The target was the RNA polymerase alpha subunit C-terminal domain-containing protein from Microvirga: MPNHYQERWEGPIGGLRLPFAAWKCLQDEGIKTIDQLKAKADRLEKFVGIGPRLAHIIRQELARMEAAERQTSDEA

The starting binder was a nanobody, numbered here sequentially along its chain: QVQLQESGGGLVQPGGSLRLSCAASGDISSIDYVGWYRQSPGKQRELVATILSGGDTLHVYSVKGRFTISRENAKNAWYLQMNSLKPEDTGVYYCHARFRSGRSSWGQGTQVTVSS

All structures and shifts in binding described here were predicted by computation, and none was measured.

The first mutant, p.Leu58Pro, replaced a binder CDR2 leucine that lay against target Trp9, Phe20 and Trp23. Compared with the starting sequence, it produced far looser predicted binding and was dropped. The binder could not be placed reliably on the target. Proline probably covered the aromatic rings poorly and may have distorted the backbone beside binder His59, which hydrogen-bonded to target Glu10.

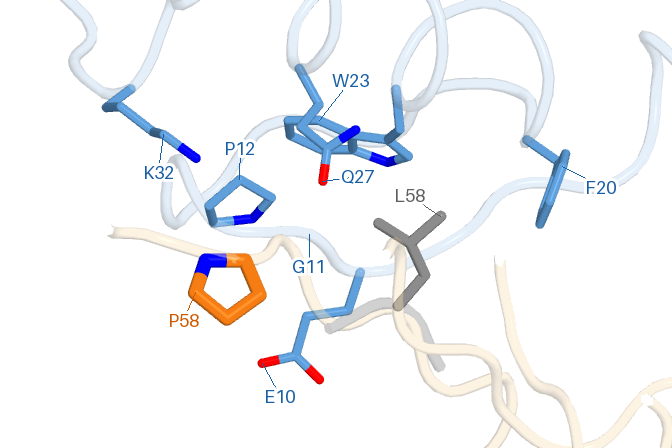
The p.Leu58Pro change is laid onto the parent pose, with the old side chain gray, the new one orange, and target residues including Phe20 and Trp23 blue. These views use one predicted model apiece and draw its polar contacts as dashes; the text follows the consensus of the predictions, so the two can differ.

The change p.Asp56Arg reversed the charge of a CDR2 residue that touched target Pro12 and Gln27 and formed a salt bridge with Lys32. Benchmarked against the parent sequence, the mutant ranked lower for predicted binding. Arginine still reached Pro12, but binder Gly54 lost its backbone hydrogen bond to Gln27. The new positive charge sat near Lys32, so repulsion had probably replaced attraction.

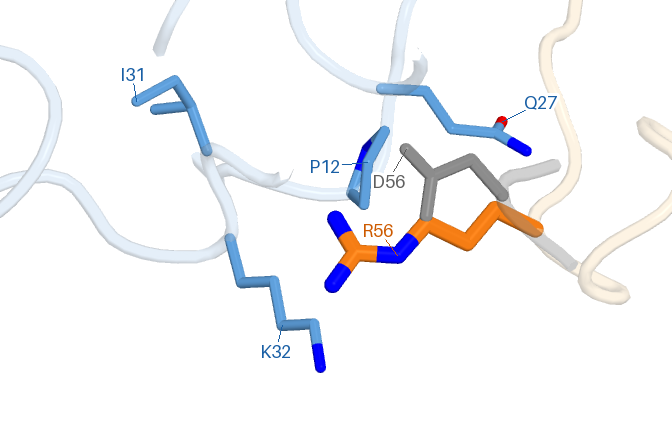
The p.Asp56Arg change is shown with target Pro12, Gln27 and Lys32.

In CDR1, p.Tyr33Lys replaced a tyrosine that rested on target Phe20 and hydrogen-bonded to the backbone of Met1. The prediction, in short, was much worse binding than the parent's. No dependable complex emerged, perhaps because a flexible, charged side chain was a poor substitute for a ring beside Phe20.

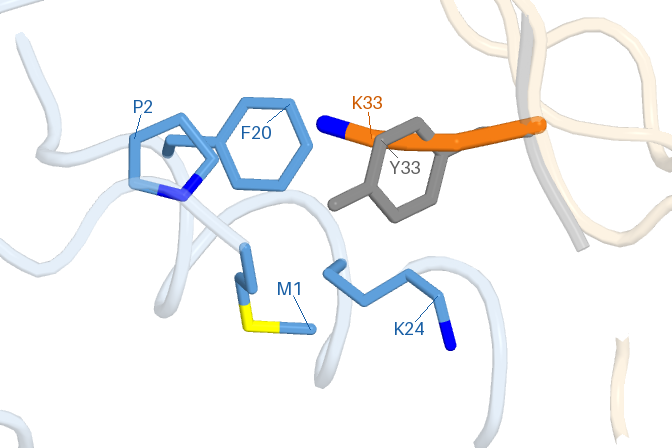
The p.Tyr33Lys change is overlaid on the parent pose near target Met1, Phe20 and Lys24.

The mutant p.Thr50Leu/p.Gly54Arg altered two CDR2 residues, a threonine touching target Phe20 and a glycine whose backbone bonded to target Gln27. Its affinity was estimated to be lower than that of the parent sequence. Both contacts survived, and the arginine also leaned on Gln27 and bonded to the backbone of target Asp28, but binder Leu58 lost touch with target Trp9. Crowding by the new leucine was a possible cause, although the changes were not separated.

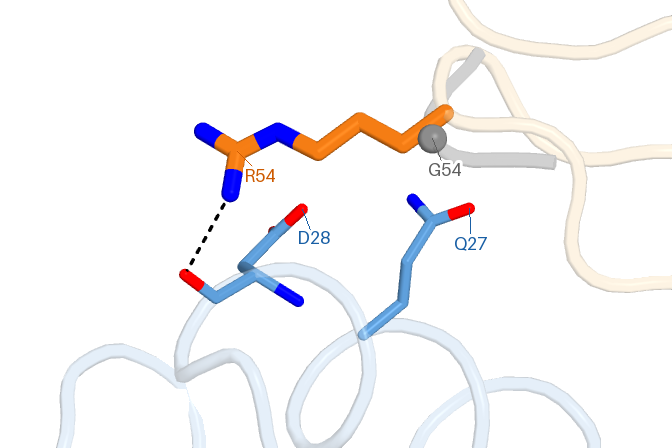
The p.Gly54Arg change appears beside target Gln27 and Asp28.

In p.Gly54Asp/p.Leu58Phe, the same glycine was exchanged along with the leucine on the target's aromatic patch of Trp9, Phe20 and Trp23. Relative to the parent sequence, the pair was predicted to be highly detrimental to binding. The binder's position was left uncertain. Phenylalanine may have been too bulky, or aspartate may have been repelled by target Asp28.

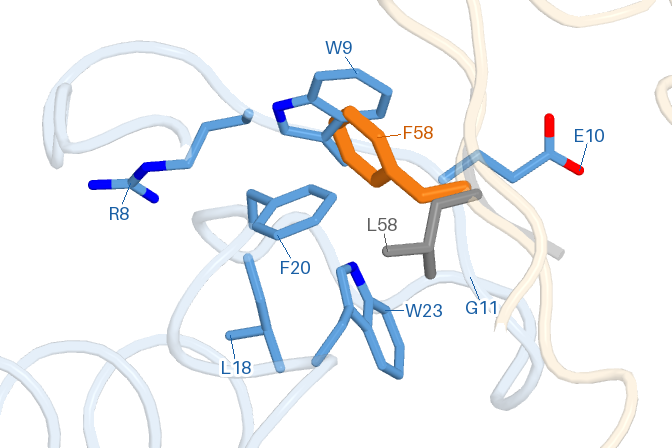
The p.Leu58Phe change is laid onto the parent pose among target Trp9, Phe20 and Trp23.

The mutant p.Gly54Thr/p.Leu58Ile again altered the binder residues facing target Gln27 and the aromatic patch. Compared with the parent sequence, it produced far looser predicted binding. No trustworthy arrangement was found. Isoleucine matches leucine in size but branches nearer the backbone, so shape may have mattered, though the threonine could also have been responsible.

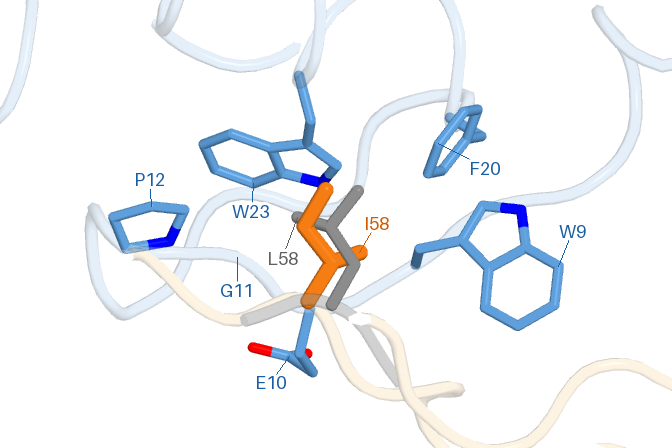
The p.Leu58Ile change is shown with target Trp9, Phe20 and Trp23.

With p.Thr50His/p.Leu58Pro, two binder residues touching target Phe20 were replaced together. Benchmarked against the parent sequence, this mutant ranked far lower for predicted binding. Its contacts could not be assigned with confidence. Because the proline alone had already caused a large loss, little could be learned about the histidine.

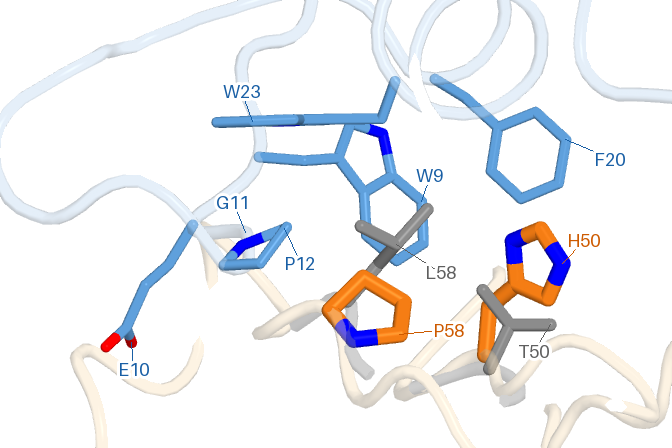
The p.Thr50His/p.Leu58Pro changes are overlaid on the parent pose near target Trp9, Phe20 and Trp23.

The mutant p.Thr50Val/p.Gly54Lys exchanged the threonine on target Phe20 and the glycine bonded to target Gln27. In brief, better binding was predicted, and this became the parent sequence. Valine touched target Trp9 as well as Phe20, while lysine kept the backbone bond and lay along Gln27. Trading threonine's hydroxyl for a methyl plausibly suited the aromatic surface without adding bulk, but neither change could be credited alone.

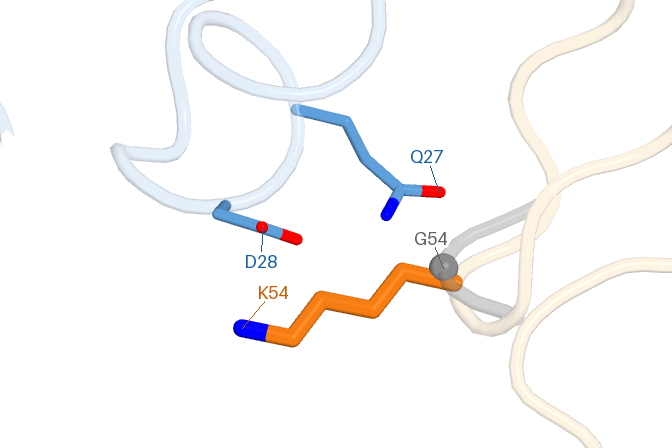
The p.Gly54Lys change appears beside target Gln27 and Asp28.

Next, p.Lys54His replaced that lysine, which met target Gln27 through packing and a backbone bond. The mutant's affinity was estimated to be higher than that of the parent sequence, and it was carried forward. Histidine hydrogen-bonded to Gln27, and binder Tyr33 and Leu47 picked up contacts with target Lys24 and Phe20, respectively. These gains may have outweighed the costs, which included binder Gly55 losing its bond to Gln27 and binder Glu46 approaching the like-charged target Glu7.

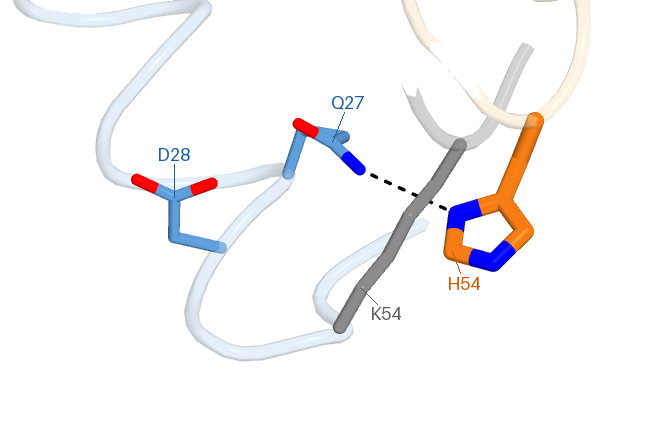
The p.Lys54His change is shown with target Gln27 and Asp28.

In p.Leu52Ile/p.Leu58Ile, the CDR2 leucines on target Gln27 and on the aromatic patch were each swapped for their isomer. Relative to the parent sequence, this was predicted to be very damaging to binding. No reliable complex was obtained. Both mutants carrying Ile58 had now fared badly, suggesting a poor fit for its branching, although each had a second change.

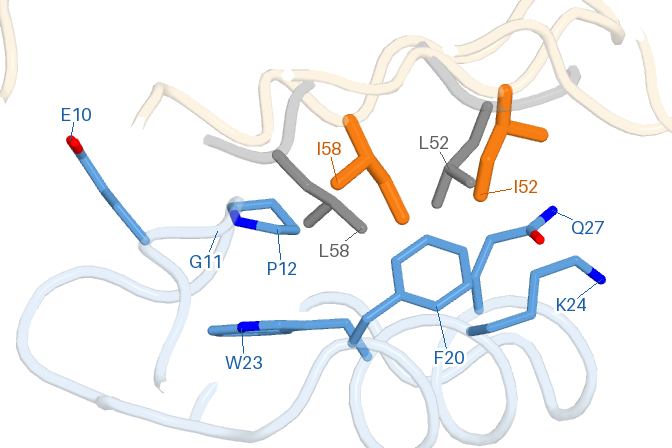
The p.Leu52Ile/p.Leu58Ile changes are laid onto the parent pose near target Phe20, Trp23, Lys24 and Gln27.

The change p.Val50Leu lengthened the binder side chain lying against target Trp9 and Phe20. Compared with the parent sequence, it produced far looser modelled binding. The binder had no well-defined placement. Together with the earlier Leu50 mutant, this suggested that the site had little room beyond a valine.

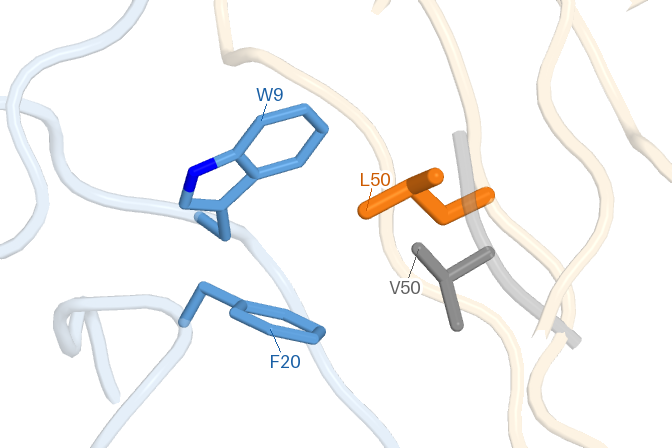
The p.Val50Leu change appears with target Trp9 and Phe20.

The mutant p.Tyr33Asp removed the CDR1 ring, which by then contacted target Phe20 and Lys24. Benchmarked against the parent sequence, it ranked far lower for predicted binding. No convincing bound structure emerged. Since residues of either charge had done poorly here, loss of aromatic packing was the likelier explanation.

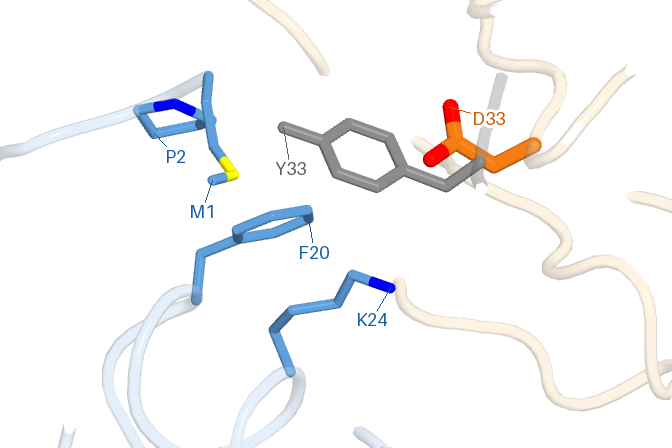
The p.Tyr33Asp change is shown with target Met1, Pro2, Phe20 and Lys24.

The change p.Leu52Pro replaced a binder leucine resting against target Gln27. The short verdict was much worse predicted binding than the parent's. Proline only grazed Gln27, although the backbone of binder Asp56 gained a hydrogen bond to it. Lost packing and a constrained CDR2 backbone may both have contributed.

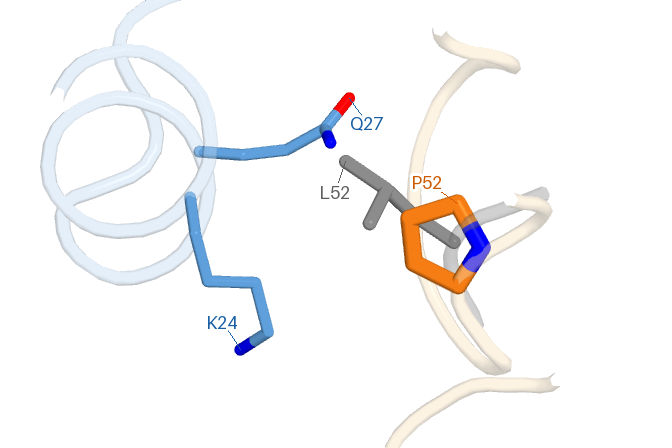
The p.Leu52Pro change appears beside target Lys24 and Gln27.

The mutant p.Asp56Gln/p.Leu58Val altered the aspartate, which now touched only target Pro12, and the leucine on the aromatic patch. Its affinity was estimated to be far below that of the parent sequence. Glutamine reached target Pro12 and Gln27, and valine kept the aromatic contacts and added target Gly11, while binder Leu47 lost target Phe20. These contacts did not readily explain so large a drop.

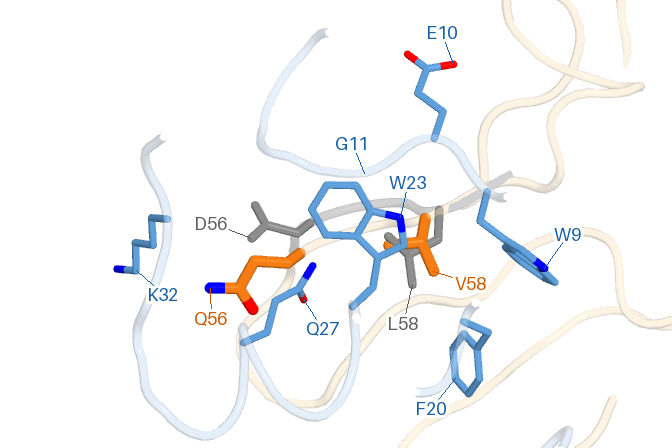
The p.Asp56Gln/p.Leu58Val changes are shown with target Trp9, Phe20, Trp23 and Gln27.

The change p.Asp56Ser made the binder residue beside target Pro12 smaller and uncharged. Relative to the parent sequence, it was predicted to benefit binding, and the mutant became the new parent. Serine gave up Pro12 and hydrogen-bonded to target Gln27, while binder Tyr61 gained packing against target Arg8. A short hydroxyl side chain apparently suited the glutamine's amide, and the aspartate's original salt bridge had already lapsed.

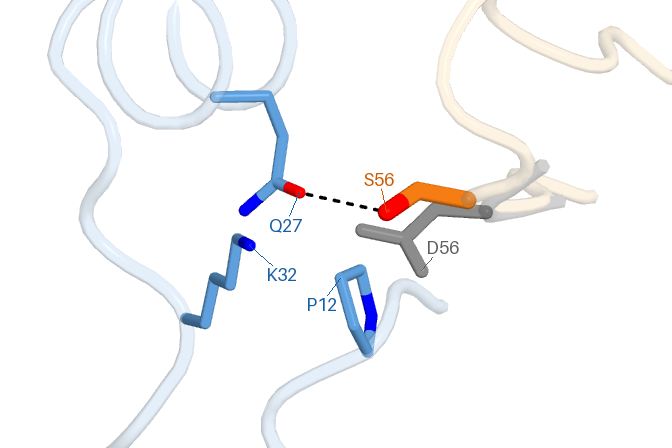
The p.Asp56Ser change appears with target Pro12, Gln27 and Lys32.

In p.Ser56His/p.Thr57Ile, the serine bonded to target Gln27 was replaced along with a threonine that merely brushed target Glu10, Gly11 and Pro12. Compared with the parent sequence, the pair produced far looser predicted binding. Histidine touched Pro12 and Gln27 without the hydrogen bond, and isoleucine stayed peripheral. Binder Tyr33, Leu47 and Tyr61 all lost some packing, so the added bulk at either position may have shifted the interface.

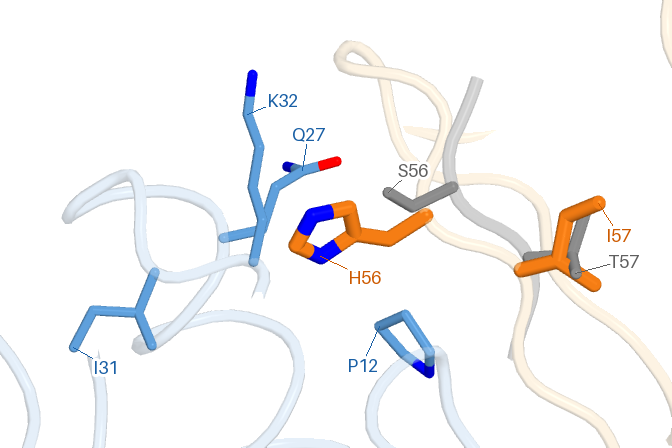
The p.Ser56His/p.Thr57Ile changes are shown near target Pro12, Gln27 and Lys32.

The change p.Ser56Thr added a methyl group to the serine bonded to target Gln27. Benchmarked against the parent sequence, the mutant ranked about equally for predicted binding, and serine was retained. Threonine preserved the bond and also nestled against target Pro12 and Gln27, suggesting that the hydroxyl mattered more than the extra packing.

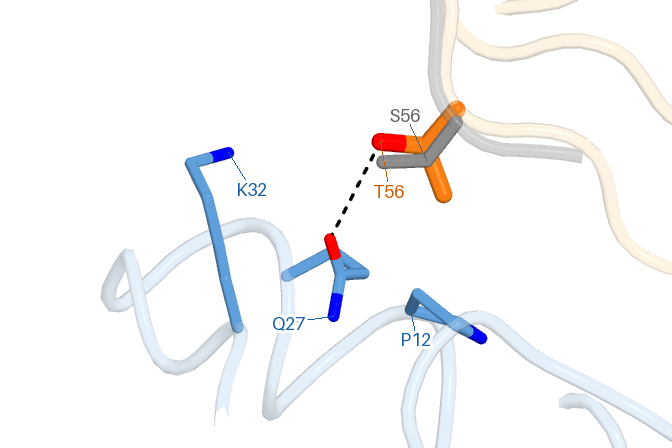
The p.Ser56Thr change appears with target Pro12, Gln27 and Lys32.

The mutant p.Leu58Tyr put a phenolic ring in place of the leucine on target Trp9, Phe20 and Trp23. In short, much worse binding than the parent's was predicted. Tyrosine kept those partners, reached target Gly11 and Pro12, and hydrogen-bonded to Gln27, but binder Leu47 lost target Pro2 and Phe20. The larger ring may have won its local contacts by pushing the neighbouring framework away.

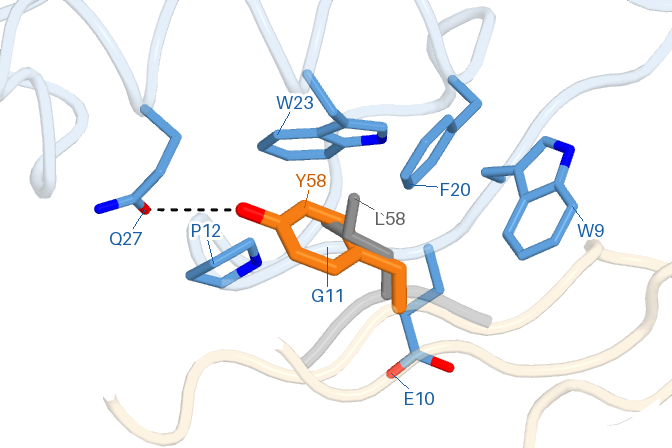
The p.Leu58Tyr change is shown among target Trp9, Pro12, Phe20, Trp23 and Gln27.

The best design overall was p.Thr50Val/p.Gly54His/p.Asp56Ser, which ranked far above the starting nanobody for predicted binding and had a confidently modelled interface.

Its sequence was: QVQLQESGGGLVQPGGSLRLSCAASGDISSIDYVGWYRQSPGKQRELVAVILSHGSTLHVYSVKGRFTISRENAKNAWYLQMNSLKPEDTGVYYCHARFRSGRSSWGQGTQVTVSS

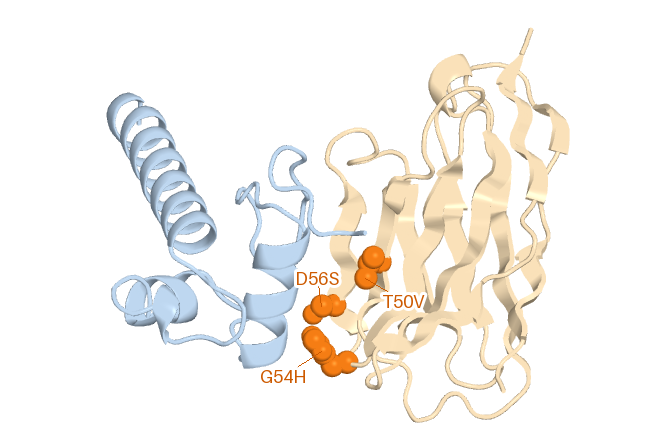
The whole final complex is shown with the target pale blue, the binder pale orange, and the side chains that differ from the start as orange spheres.

The predictions favored a binder that fitted closely over target Trp9, Phe20 and Trp23, with leucine at binder position 58, a compact valine at 50 and tyrosine at 33. Around target Gln27, they favored leucine at 52, a small hydroxyl side chain at 56 and histidine at 54, although the histidine's hydrogen bond was not evident in the final complex. Binder Leu47, His59, Val60, Tyr61 and Lys64 held the target's N-terminal loop through packing and backbone hydrogen bonds, and binder Asp32 paired with target Lys24, but none of these was varied. The predictions disfavored charge at 33, leucine at 50, proline at 52 or 58, and arginine at 56 beside target Lys32. Every mutant that gave up Leu58 was predicted to bind far worse, even when its replacement touched more of the target.